# Fitting an antibody to a helical sigma factor

This site poses a problem of mixed chemistry. Its helices present leucine, valine and isoleucine side chains that invite burial, but among them sit acids, arginines and histidines that need polar partners. A binder has to cover the first group without stranding the second.

The target is an ECF-subfamily RNA polymerase sigma-70 factor from Nocardioides, possibly just one domain of it. Every structure and outcome here is computed, and none is measured.

Target sequence: MSPAVDESHVALVEALRQLPEAQRRALVLHHIADLSVHAVAAEVGVPEGTIKARLSRGRTALAVLLADPDDRPRGGLQEGASHA

Starting antibody Fv: VH: QVQLPESGPRLVKPSETLSLTCSVSGESMPGSYYIDTWIRQHPGKGLEWIGNIDLREHTNYSPSLKTRLTISIDTSKNQFYLRLNSATAADTAVYYCARLILTYFSGTGSFSRRGVWGQGTTVTVSS VL: DIVMTQSPLSLPVTPGEPASISCRSSQSLEDGSLFDRIDWYLQKPGQSPQLLIYLAAIRASGVPDRFSGSGSGTYFTLKISRVEAEDVGVYYCMQYGNDPRTFGQGTKVEIK

This is the structural model for those sequences.
């Protein structure tokens, strides 16, 4: 009920669905569920370094997917470009 | 309708142990993750995080309270607990418990996130 | 410990007008704005706190869209586009990017 009708939640969920499952799960458990990297590693059954890598790649991909189109370079999307 | 009533003695004598129970009731979904938290609010002041515990019993404590503080959980009773030893008047506050509930649906990759707070209980530490 | 500094500490408002509250952290809360680990809470008089915004910008379920959060790194803002009488109370930011979790001092919003 509530999660399905929350517009800000829906946008985040849609962006997360576009990520590889391993990255999505790590992001959800660590950033949304507020589990430590150690706890996520234990839950998923992989080393902490693997979780850190998944979080890093996942955050980068998610930032692109949620970016305001007006902040993107002219001529469309630019994969992997630095915008900061 | 997840509810988290706090219970325990409202008056605690100095040097005794402040003990509270948070009893969680209401719906929960399979595959949910919980982080259970204690927060307090001194008279006329803001909120202070005390500590939390997860389902694997991993705890995090506020450094200012750590030497006197124990947070524990009993999953069979759906309860979690606060013990604060060597109470002083500075521990007089309203104490809240809260539960972060996350359910992750691996089939769809969607999730549900809720943070639910108890109504709070006033504890006075006084002679 | 990460110190969260709110401004202003007292905010008298006129119904129908916008309001803005800021929160500054002593350390960065995340890489990038979408995952800055900061929540905003409202504590109405006599009530327990309720979550308004999580991860700096995501409205919690049931929160009216007049509330919005923004910011990144060390500076974060909660905005109310049109204040209503029911919005009075004390607003807190809380960081959870590092332990211990810490709250700002609170901003008391009241009708003037």
């Amino acid at each position: 009920m509530s999660p399905a009708v929350d517009e800000s939640h829906v946008a985040l969920v849609e962006a997360l669905r576009q990520l590889p499952e391993a990255q999505r799960r790590a992001l959800v458990l660590h950033h949304i569920a507020d589990l430590s990297v150690h706890a996520v590693a234990a839950e998923v059954g992989v080393p902490e370094g693997t979780i850190k890598a998944r979080l890093s790649r996942g955050r980068t991909a998610l930032a692109v997917l949620l970016a305001d189109p007006d902040d993107r370079p002219r001529g469309g999307l630019q994969e992997g470009a630095s915008h900061a | 309708q997840v509810q988290l009533p706090e219970s325990g003695p409202r008056l605690v004598k100095p040097s005794e142990t402040l003990s509270l129970t948070c009893s969680v009731s209401g719906e929960s979904m399979p595959g949910s993750y919980y982080i259970d938290t204690w927060i307090r609010q001194h008279p006329g002041k803001g909120l202070e995080w005390i500590g939390n515990i997860d389902l694997r019993e991993h705890t995090n404590y506020s450094p200012s309270l750590k030497t006197r503080l124990t947070i524990s959980i009993d999953t069979s009773k759906n309860q979690f607990y606060l013990r604060l030893n060597s109470a002083t008047a500075a521990d007089t506050a309203v104490y809240y418990c809260a539960r972060l509930i996350l359910t992750y649906f691996s089939g769809t990759g969607s999730f549900s996130r809720r943070g639910v707070w108890g109504q709070g209980t006033t504890v006075t530490v006084s002679s | 410990d990460i110190v969260m500094t709110q401004s202003p500490l007292s905010l008298p408002v006129t119904p129908g007008e916008p309001a803005s509250i800021s929160c500054r952290s002593s350390q960065s809360l995340e890489d990038g704005s979408l995952f800055d680990r900061i929540d905003w809470y409202l504590q109405k008089p006599g009530q327990s706190p309720q979550l308004l915004i999580y991860l700096a910008a995501i409205r919690a379920s049931g929160v009216p869209d007049r509330f919005s959060g923004s910011g990144s790194g060390t500076y974060f803002t909660l905005k109310i586009s049109r204040v209503e009488a029911e919005d009075v109370g004390v607003y807190y930011c809380m960081q959870y990017g590092n332990d211990p979790r810490t709250f700002g001092q609170g901003t008391k919003v009241e009708i003037k």

Binder residues carry H: or L: for the heavy or light chain, and unprefixed residues belong to the target. Numbering is sequential along each chain. Each mutant is built on and compared with the parent, the best design so far.

## 1. H:Y104H/H:F111L/H:R113F and L:F35D

Q: How well does this mutant bind?

A: Probably less well than the parent, and the prediction settles on no reliable pose. In CDR-H3, H:Tyr104 hydrogen-bonds to Glu21 and Arg24, H:Phe111 covers a patch including Val13, Leu16 and Val28, and H:Arg113 hydrogen-bonds to the Ile32 backbone. L:Phe35 has no stable contact. With three contacting residues replaced together, the blame cannot be divided.

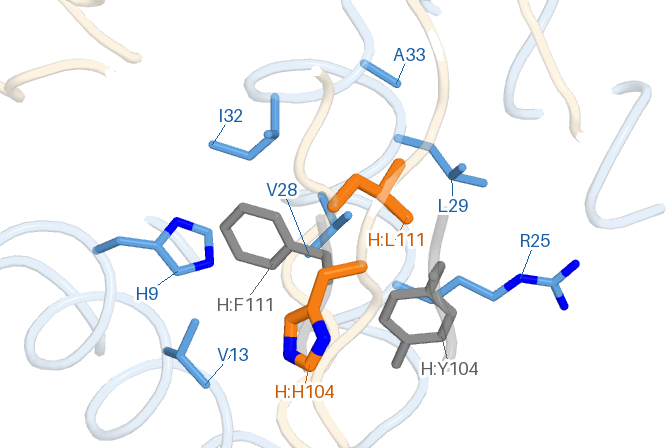
H:F111L and H:Y104H overlaid on the parent's pose near Val13, Arg25 and Val28, with old side chains gray, new ones orange and target residues blue. Throughout, dashed lines are the polar contacts of just the one model drawn; the text goes by what most predictions agree on, which may be fewer bonds.

## 2. H:L102D/H:S110K/H:R113T and L:I58V

Q: Which way, if any, does this set move binding?

A: Downward, by prediction, with no dependable pose. In the parent, H:Leu102 rests on Val28 and Ala33, L:Ile58 meets Leu12, and H:Ser110 only grazes Arg17. Burying aspartate on a nonpolar surface could be costly, as could removing the arginine that bonds to Ile32.

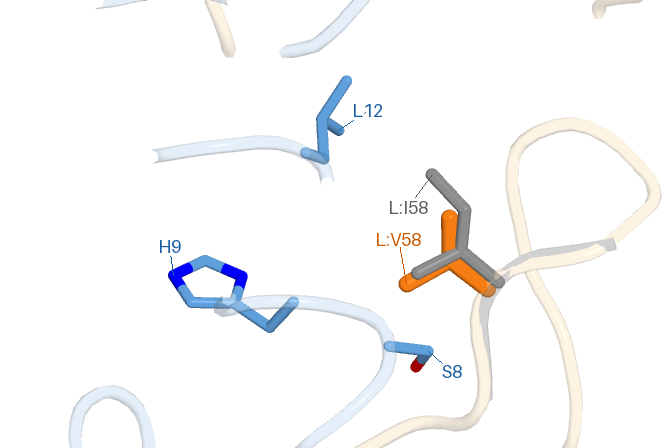
L:I58V overlaid on the parent's pose beside Ser8, His9 and Leu12.

## 3. H:L102I/H:T108S and L:E30D/L:L34A

Q: How do these substitutions change engagement with the target?

A: Predicted engagement is about unchanged, and the parent stays. H:Ile102 keeps Ala33 and trades Val28 for Ile32, while L:Ala34 touches Leu62 instead of Leu66. H:Ser108 loses the backbone hydrogen bond to Arg17, and L:Asp30, like the glutamate before it, makes no lasting contact. Broadly similar chemistry seems to be tolerated.

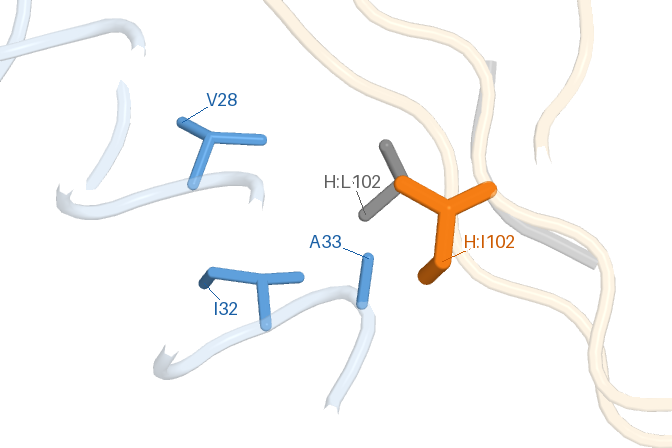
H:L102I beside Val28, Ile32 and Ala33.

## 4. H:I35R/H:L102N and L:L34F/L:R59G

Q: Is this an upgrade, a downgrade or a lateral move?

A: A predicted downgrade, with the pose left uncertain. H:Ile35 lies against Asp34 and Leu35 in the parent, L:Leu34 against Leu66, and L:Arg59 brushes Asp6 and Ser8. Polar replacements for H:Ile35 and H:Leu102 may spoil the packing, though neither is isolated here.

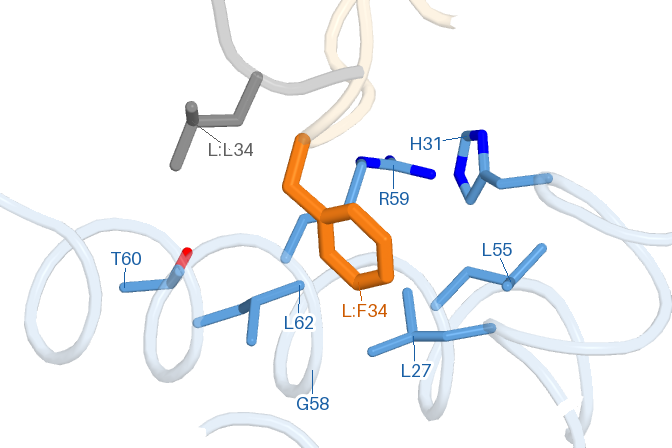
L:L34F overlaid on the parent's pose near His31, Arg59 and Leu62.

## 5. H:L102R

Q: How does its affinity compare with the parent's?

A: It is predicted to fall far short, and no convincing pose emerges. This lone substitution puts a long, charged side chain where leucine covers Val28 and Ala33. The spot apparently wants a compact hydrophobe, which also fits the aspartate, asparagine and isoleucine mutants.

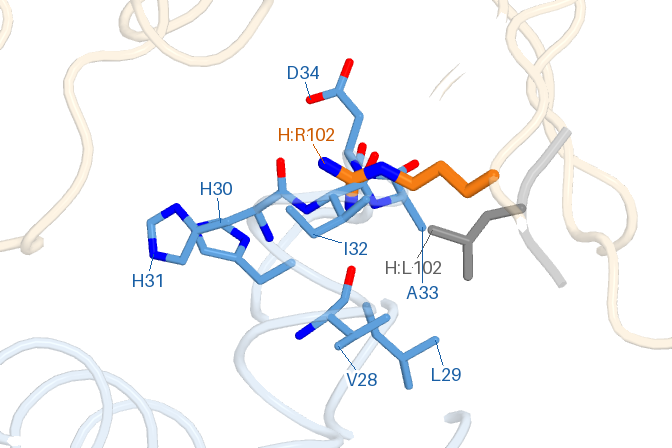
H:L102R overlaid on the parent's pose near Val28, Ile32 and Ala33.

## 6. H:N60Y

Q: Is this substitution worth making?

A: Probably, yes: a gain in binding is predicted. H:Asn60 in CDR-H2 has no consistent partner, whereas tyrosine packs against Ser36 and hydrogen-bonds to it. Nearby, H:His58 gains contact with Ala39. The longer side chain seems to bridge a gap that asparagine cannot. This mutant becomes the parent.

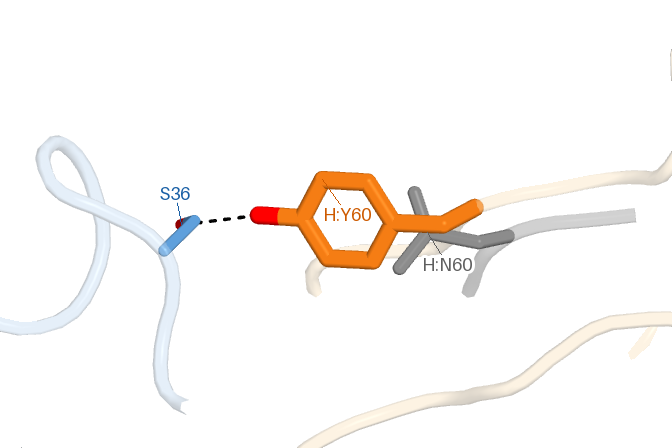
H:N60Y beside Ser36.

## 7. H:R56K

Q: How well does the binder do with this substitution?

A: Probably less well than before. In the current parent, H:Arg56 packs against Ala42 and forms a salt bridge with Glu43. Lysine keeps the charge but only skims Glu43, perhaps because it lacks arginine's reach and broad guanidinium group.

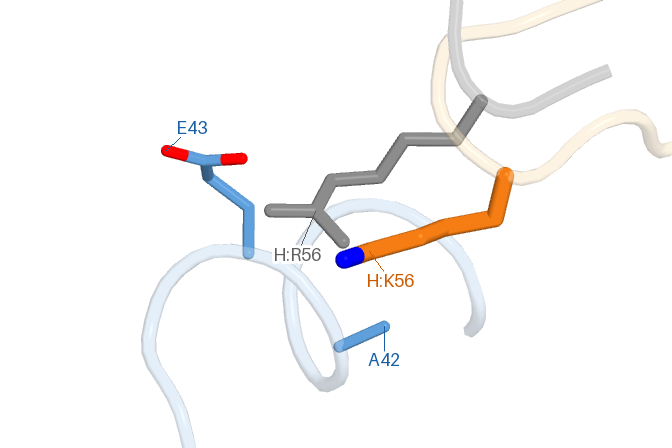
H:R56K beside Ala42 and Glu43.

## 8. H:Y33R/H:I35V/H:S106T and L:Y54L

Q: In what direction would these substitutions move binding?

A: Sharply downward in the prediction, without a trustworthy pose. H:Tyr33 in CDR-H1 covers Leu29 and Leu35 while hydrogen-bonding to Glu43. Arginine might pair with the acid but would probably replace the ring poorly. H:Val35 also trims a packing side chain, while H:Ser106 and L:Tyr54 have only glancing contacts to lose.

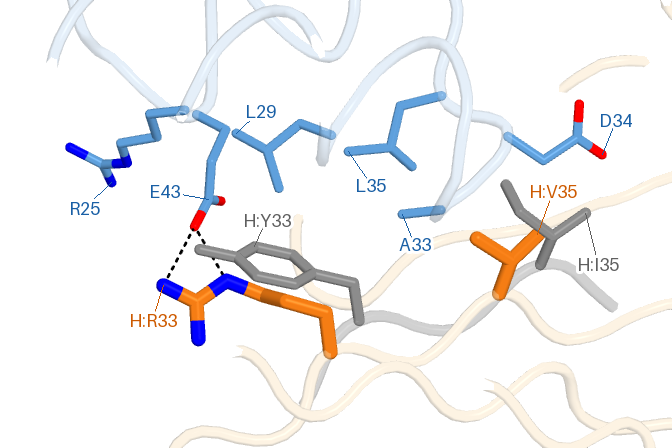
H:Y33R and H:I35V near Leu29, Asp34, Leu35 and Glu43.

## 9. H:Y104R/H:S106D/H:G109D and L:A57K

Q: What happens to engagement with the target?

A: It is predicted to weaken greatly, and the pose is unresolved. H:Tyr104 combines hydrogen bonds to Glu21 and Arg24 with packing on Arg25 and Val28, so arginine here may be repelled by its basic neighbours. The other substitutions put charges where small residues just reach the target and may contribute too.

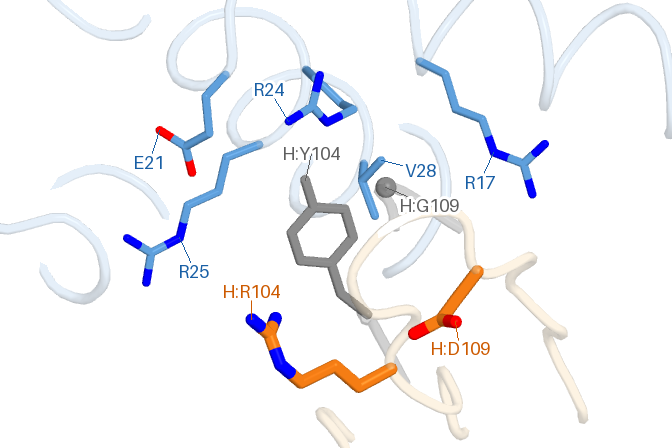
H:Y104R and H:G109D near Arg17, Glu21, Arg24 and Arg25.

## 10. H:R56K/H:F105Y/H:G115Y and L:D31E

Q: Should this mutant count as a step up, down or sideways?

A: A step up, by prediction. L:Asp31 in CDR-L1 has no regular contact, but the longer glutamate hydrogen-bonds to His30, packs on His30 and His31, and forms a salt bridge with Arg59. L:Phe35, L:Tyr54 and L:Leu55 gain packing, although L:Arg37 loses a hydrogen bond to His30.

Neither new tyrosine holds a target contact, and H:Lys56, unfavorable alone, again only skims Glu43. The glutamate is a plausible but unproven source of the gain. All four substitutions pass into the new parent.

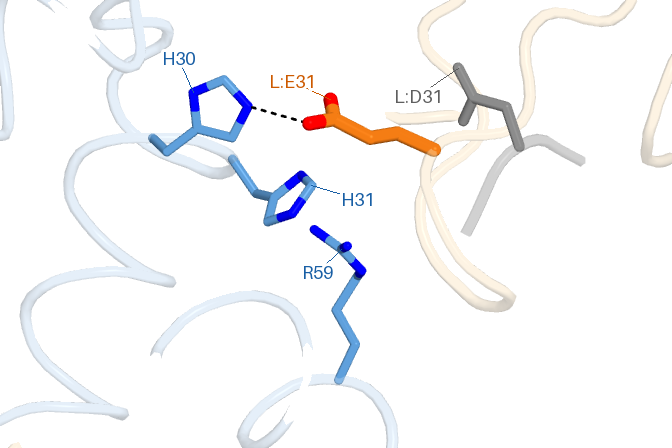
L:D31E beside His30, His31 and Arg59.

## 11. L:R101G

Q: Where does its affinity stand against the parent's?

A: Far below, according to the prediction. L:Arg101 in CDR-L3 forms a salt bridge with Asp34 that glycine cannot make. L:Glu31 also loses its bonds to His30 and Arg59, and L:Arg37's renewed bonds to His30 do not compensate. The Asp34 pairing likely helps position the light chain.

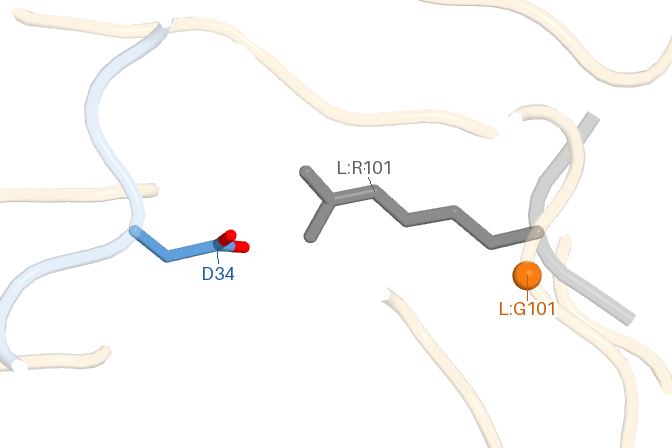
L:R101G beside Asp34.

## 12. H:L100Q

Q: Is glutamine worth having here?

A: Probably not, as binding is predicted to fall. Glutamine keeps leucine's packing on Ala33 and adds a hydrogen bond to its backbone. However, L:Glu31 loses its salt bridge, and L:Tyr54 and L:Leu55 come off Ile32 and His31. The new bond may not repay those losses and the cost of burying an amide.

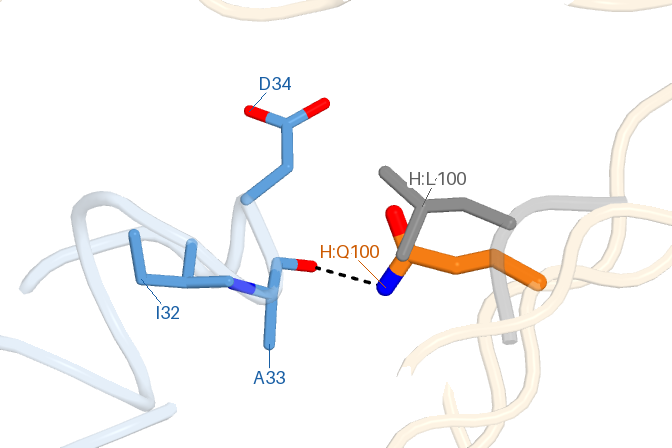
H:L100Q beside Ile32, Ala33 and Asp34.

## 13. H:I35L/H:S106T/H:R113L and L:R37G

Q: How well does this combination bind?

A: Probably much less well than the parent, and the pose shifts. L:Gly37 gives up a salt bridge with Asp34, and H:Leu113 loses the hydrogen bond to the Ile32 backbone. H:Leu35 packs on Asp34 instead of Leu35, while H:Thr106 stays marginal. Losing both arginines is the likeliest explanation.

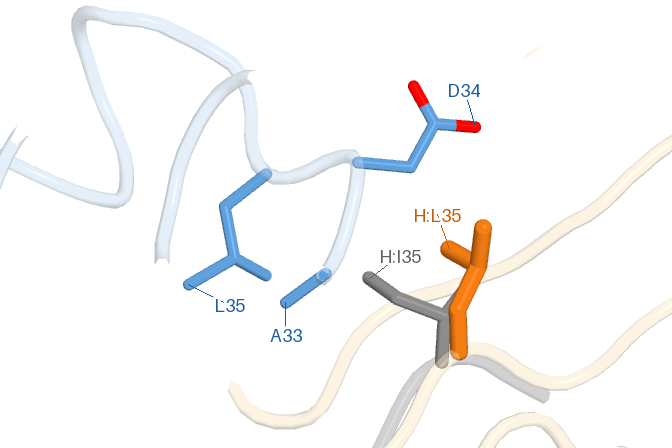
H:I35L beside Ala33, Asp34 and Leu35.

## 14. H:T108P/H:G109D/H:R113K and L:L34Y

Q: Which way does binding go?

A: Steeply downward in the prediction, with a displaced pose. H:Pro108 loses the backbone hydrogen bond to Arg17, H:Lys113 fails to hold Ile32, and H:Asp109 only grazes Arg17. H:Tyr33 also loses its bonds to Arg25 and Glu43. L:Tyr34 adds Leu66 to the Leu62 and Ala63 contacts, but this apparently cannot offset the heavy-chain losses.

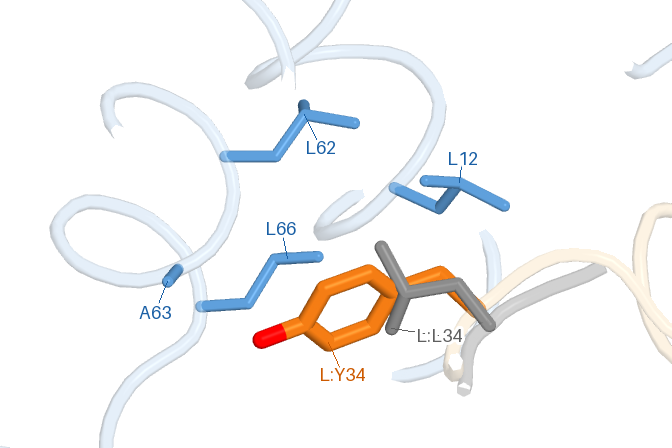
L:L34Y near Leu62, Ala63 and Leu66, with the parent laid onto the new pose.

## 15. L:L34P

Q: How does proline here change engagement?

A: It strengthens predicted engagement, and this mutant becomes the parent. Proline keeps Leu62 but gives up Ala63. L:Phe35 gains Leu12 and H:Ile35 regains Asp34, while L:Glu31 loses its Arg59 salt bridge and L:Leu55 leaves His31. These trades do not clearly explain the gain, though proline may stiffen CDR-L1 in a useful shape.

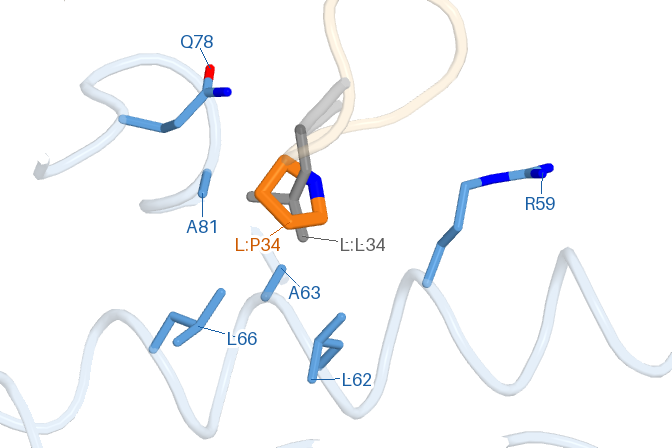
L:L34P near Arg59, Leu62, Ala63 and Leu66.

## 16. H:T108P and L:F35P/L:I58T/L:Y96V

Q: Is this mutant an upgrade, a downgrade or neither?

A: A large predicted downgrade, with no credible pose. L:Phe35 now touches Leu12, His31, Arg59 and Leu62, a span proline is unlikely to fill. Also replaced are L:Ile58, which packs on Leu12, H:Thr108, which bonds to Arg17, and L:Tyr96, which brushes Asp34. Any of them could share the blame.

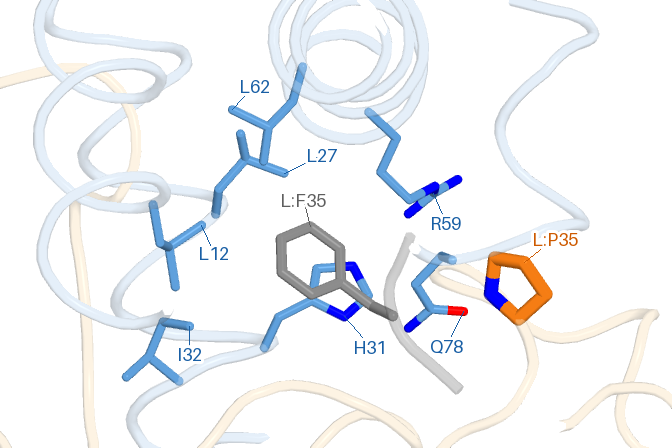
L:F35P overlaid on the parent's pose near Leu12, His31, Arg59 and Leu62.

## 17. H:D54S/H:Y104G and L:L55D/L:A60E

Q: How does this mutant compare with the parent in affinity?

A: It is predicted to fall far short, in a different pose altogether. Glycine removes H:Tyr104's hydrogen bonds and packing around Arg24 and ends up just touching Leu12. The other three positions lose only faint contacts, making the missing tyrosine the leading suspect.

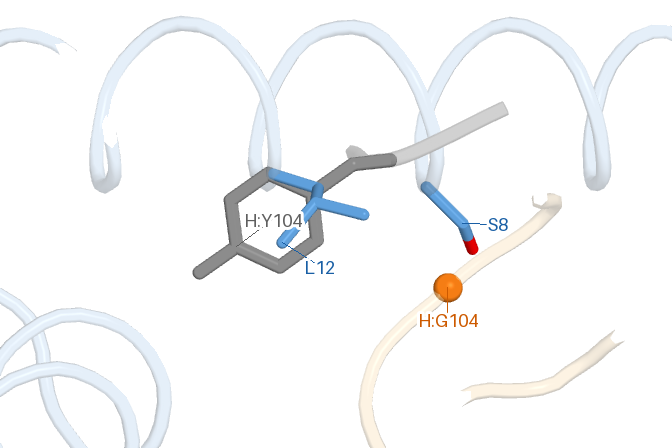
H:Y104G near Ser8 and Leu12, with the parent laid onto the new pose.

## What this target wants

The best design is mutant 15, which carries H:R56K/H:N60Y/H:F105Y/H:G115Y and L:D31E/L:L34P. Its interface is confidently modelled, and its predicted binding is far better than the starting design's.

Final sequence: VH: QVQLPESGPRLVKPSETLSLTCSVSGESMPGSYYIDTWIRQHPGKGLEWIGNIDLKEHTYYSPSLKTRLTISIDTSKNQFYLRLNSATAADTAVYYCARLILTYYSGTGSFSRRYVWGQGTTVTVSS VL: DIVMTQSPLSLPVTPGEPASISCRSSQSLEEGSPFDRIDWYLQKPGQSPQLLIYLAAIRASGVPDRFSGSGSGTYFTLKISRVEAEDVGVYYCMQYGNDPRTFGQGTKVEIK

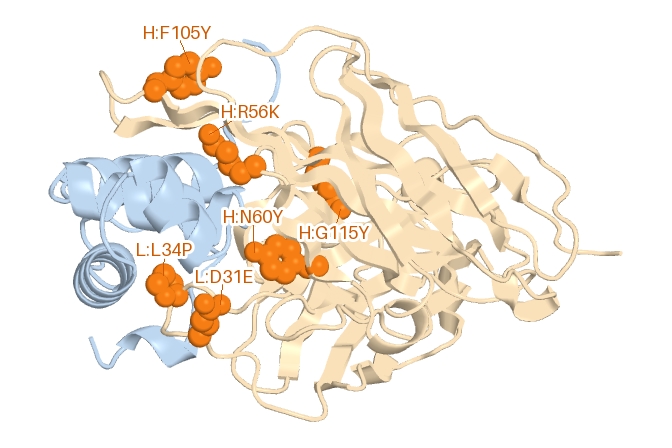
The whole final complex, with the target pale blue, the binder pale orange and side chains that differ from the start as orange spheres.

The predictions favor nonpolar cover for the stretch from Leu12 to Ala33: compact hydrophobes at H:Leu100 and H:Leu102, and aromatic rings at H:Phe111 and L:Phe35. Where that surface turns polar, they favor tyrosines, with H:Tyr104 at Glu21 and Arg24, H:Tyr33 at Arg25 and Glu43, and H:Tyr60 at Ser36. They also favor arginines, with L:Arg37 and L:Arg101 pairing with Asp34 and H:Arg113 holding the Ile32 backbone, and a proline, L:Pro34, beside Leu62.

Single substitutions give the clearest predicted warnings: avoid arginine in place of H:Leu102, glutamine in place of H:Leu100, and stripping the side chain from L:Arg101. H:R56K is also unfavorable alone, despite being carried forward. Replacing H:Tyr33, H:Tyr104, H:Phe111 or H:Arg113 looks risky too, although that evidence comes only from mutants with several substitutions.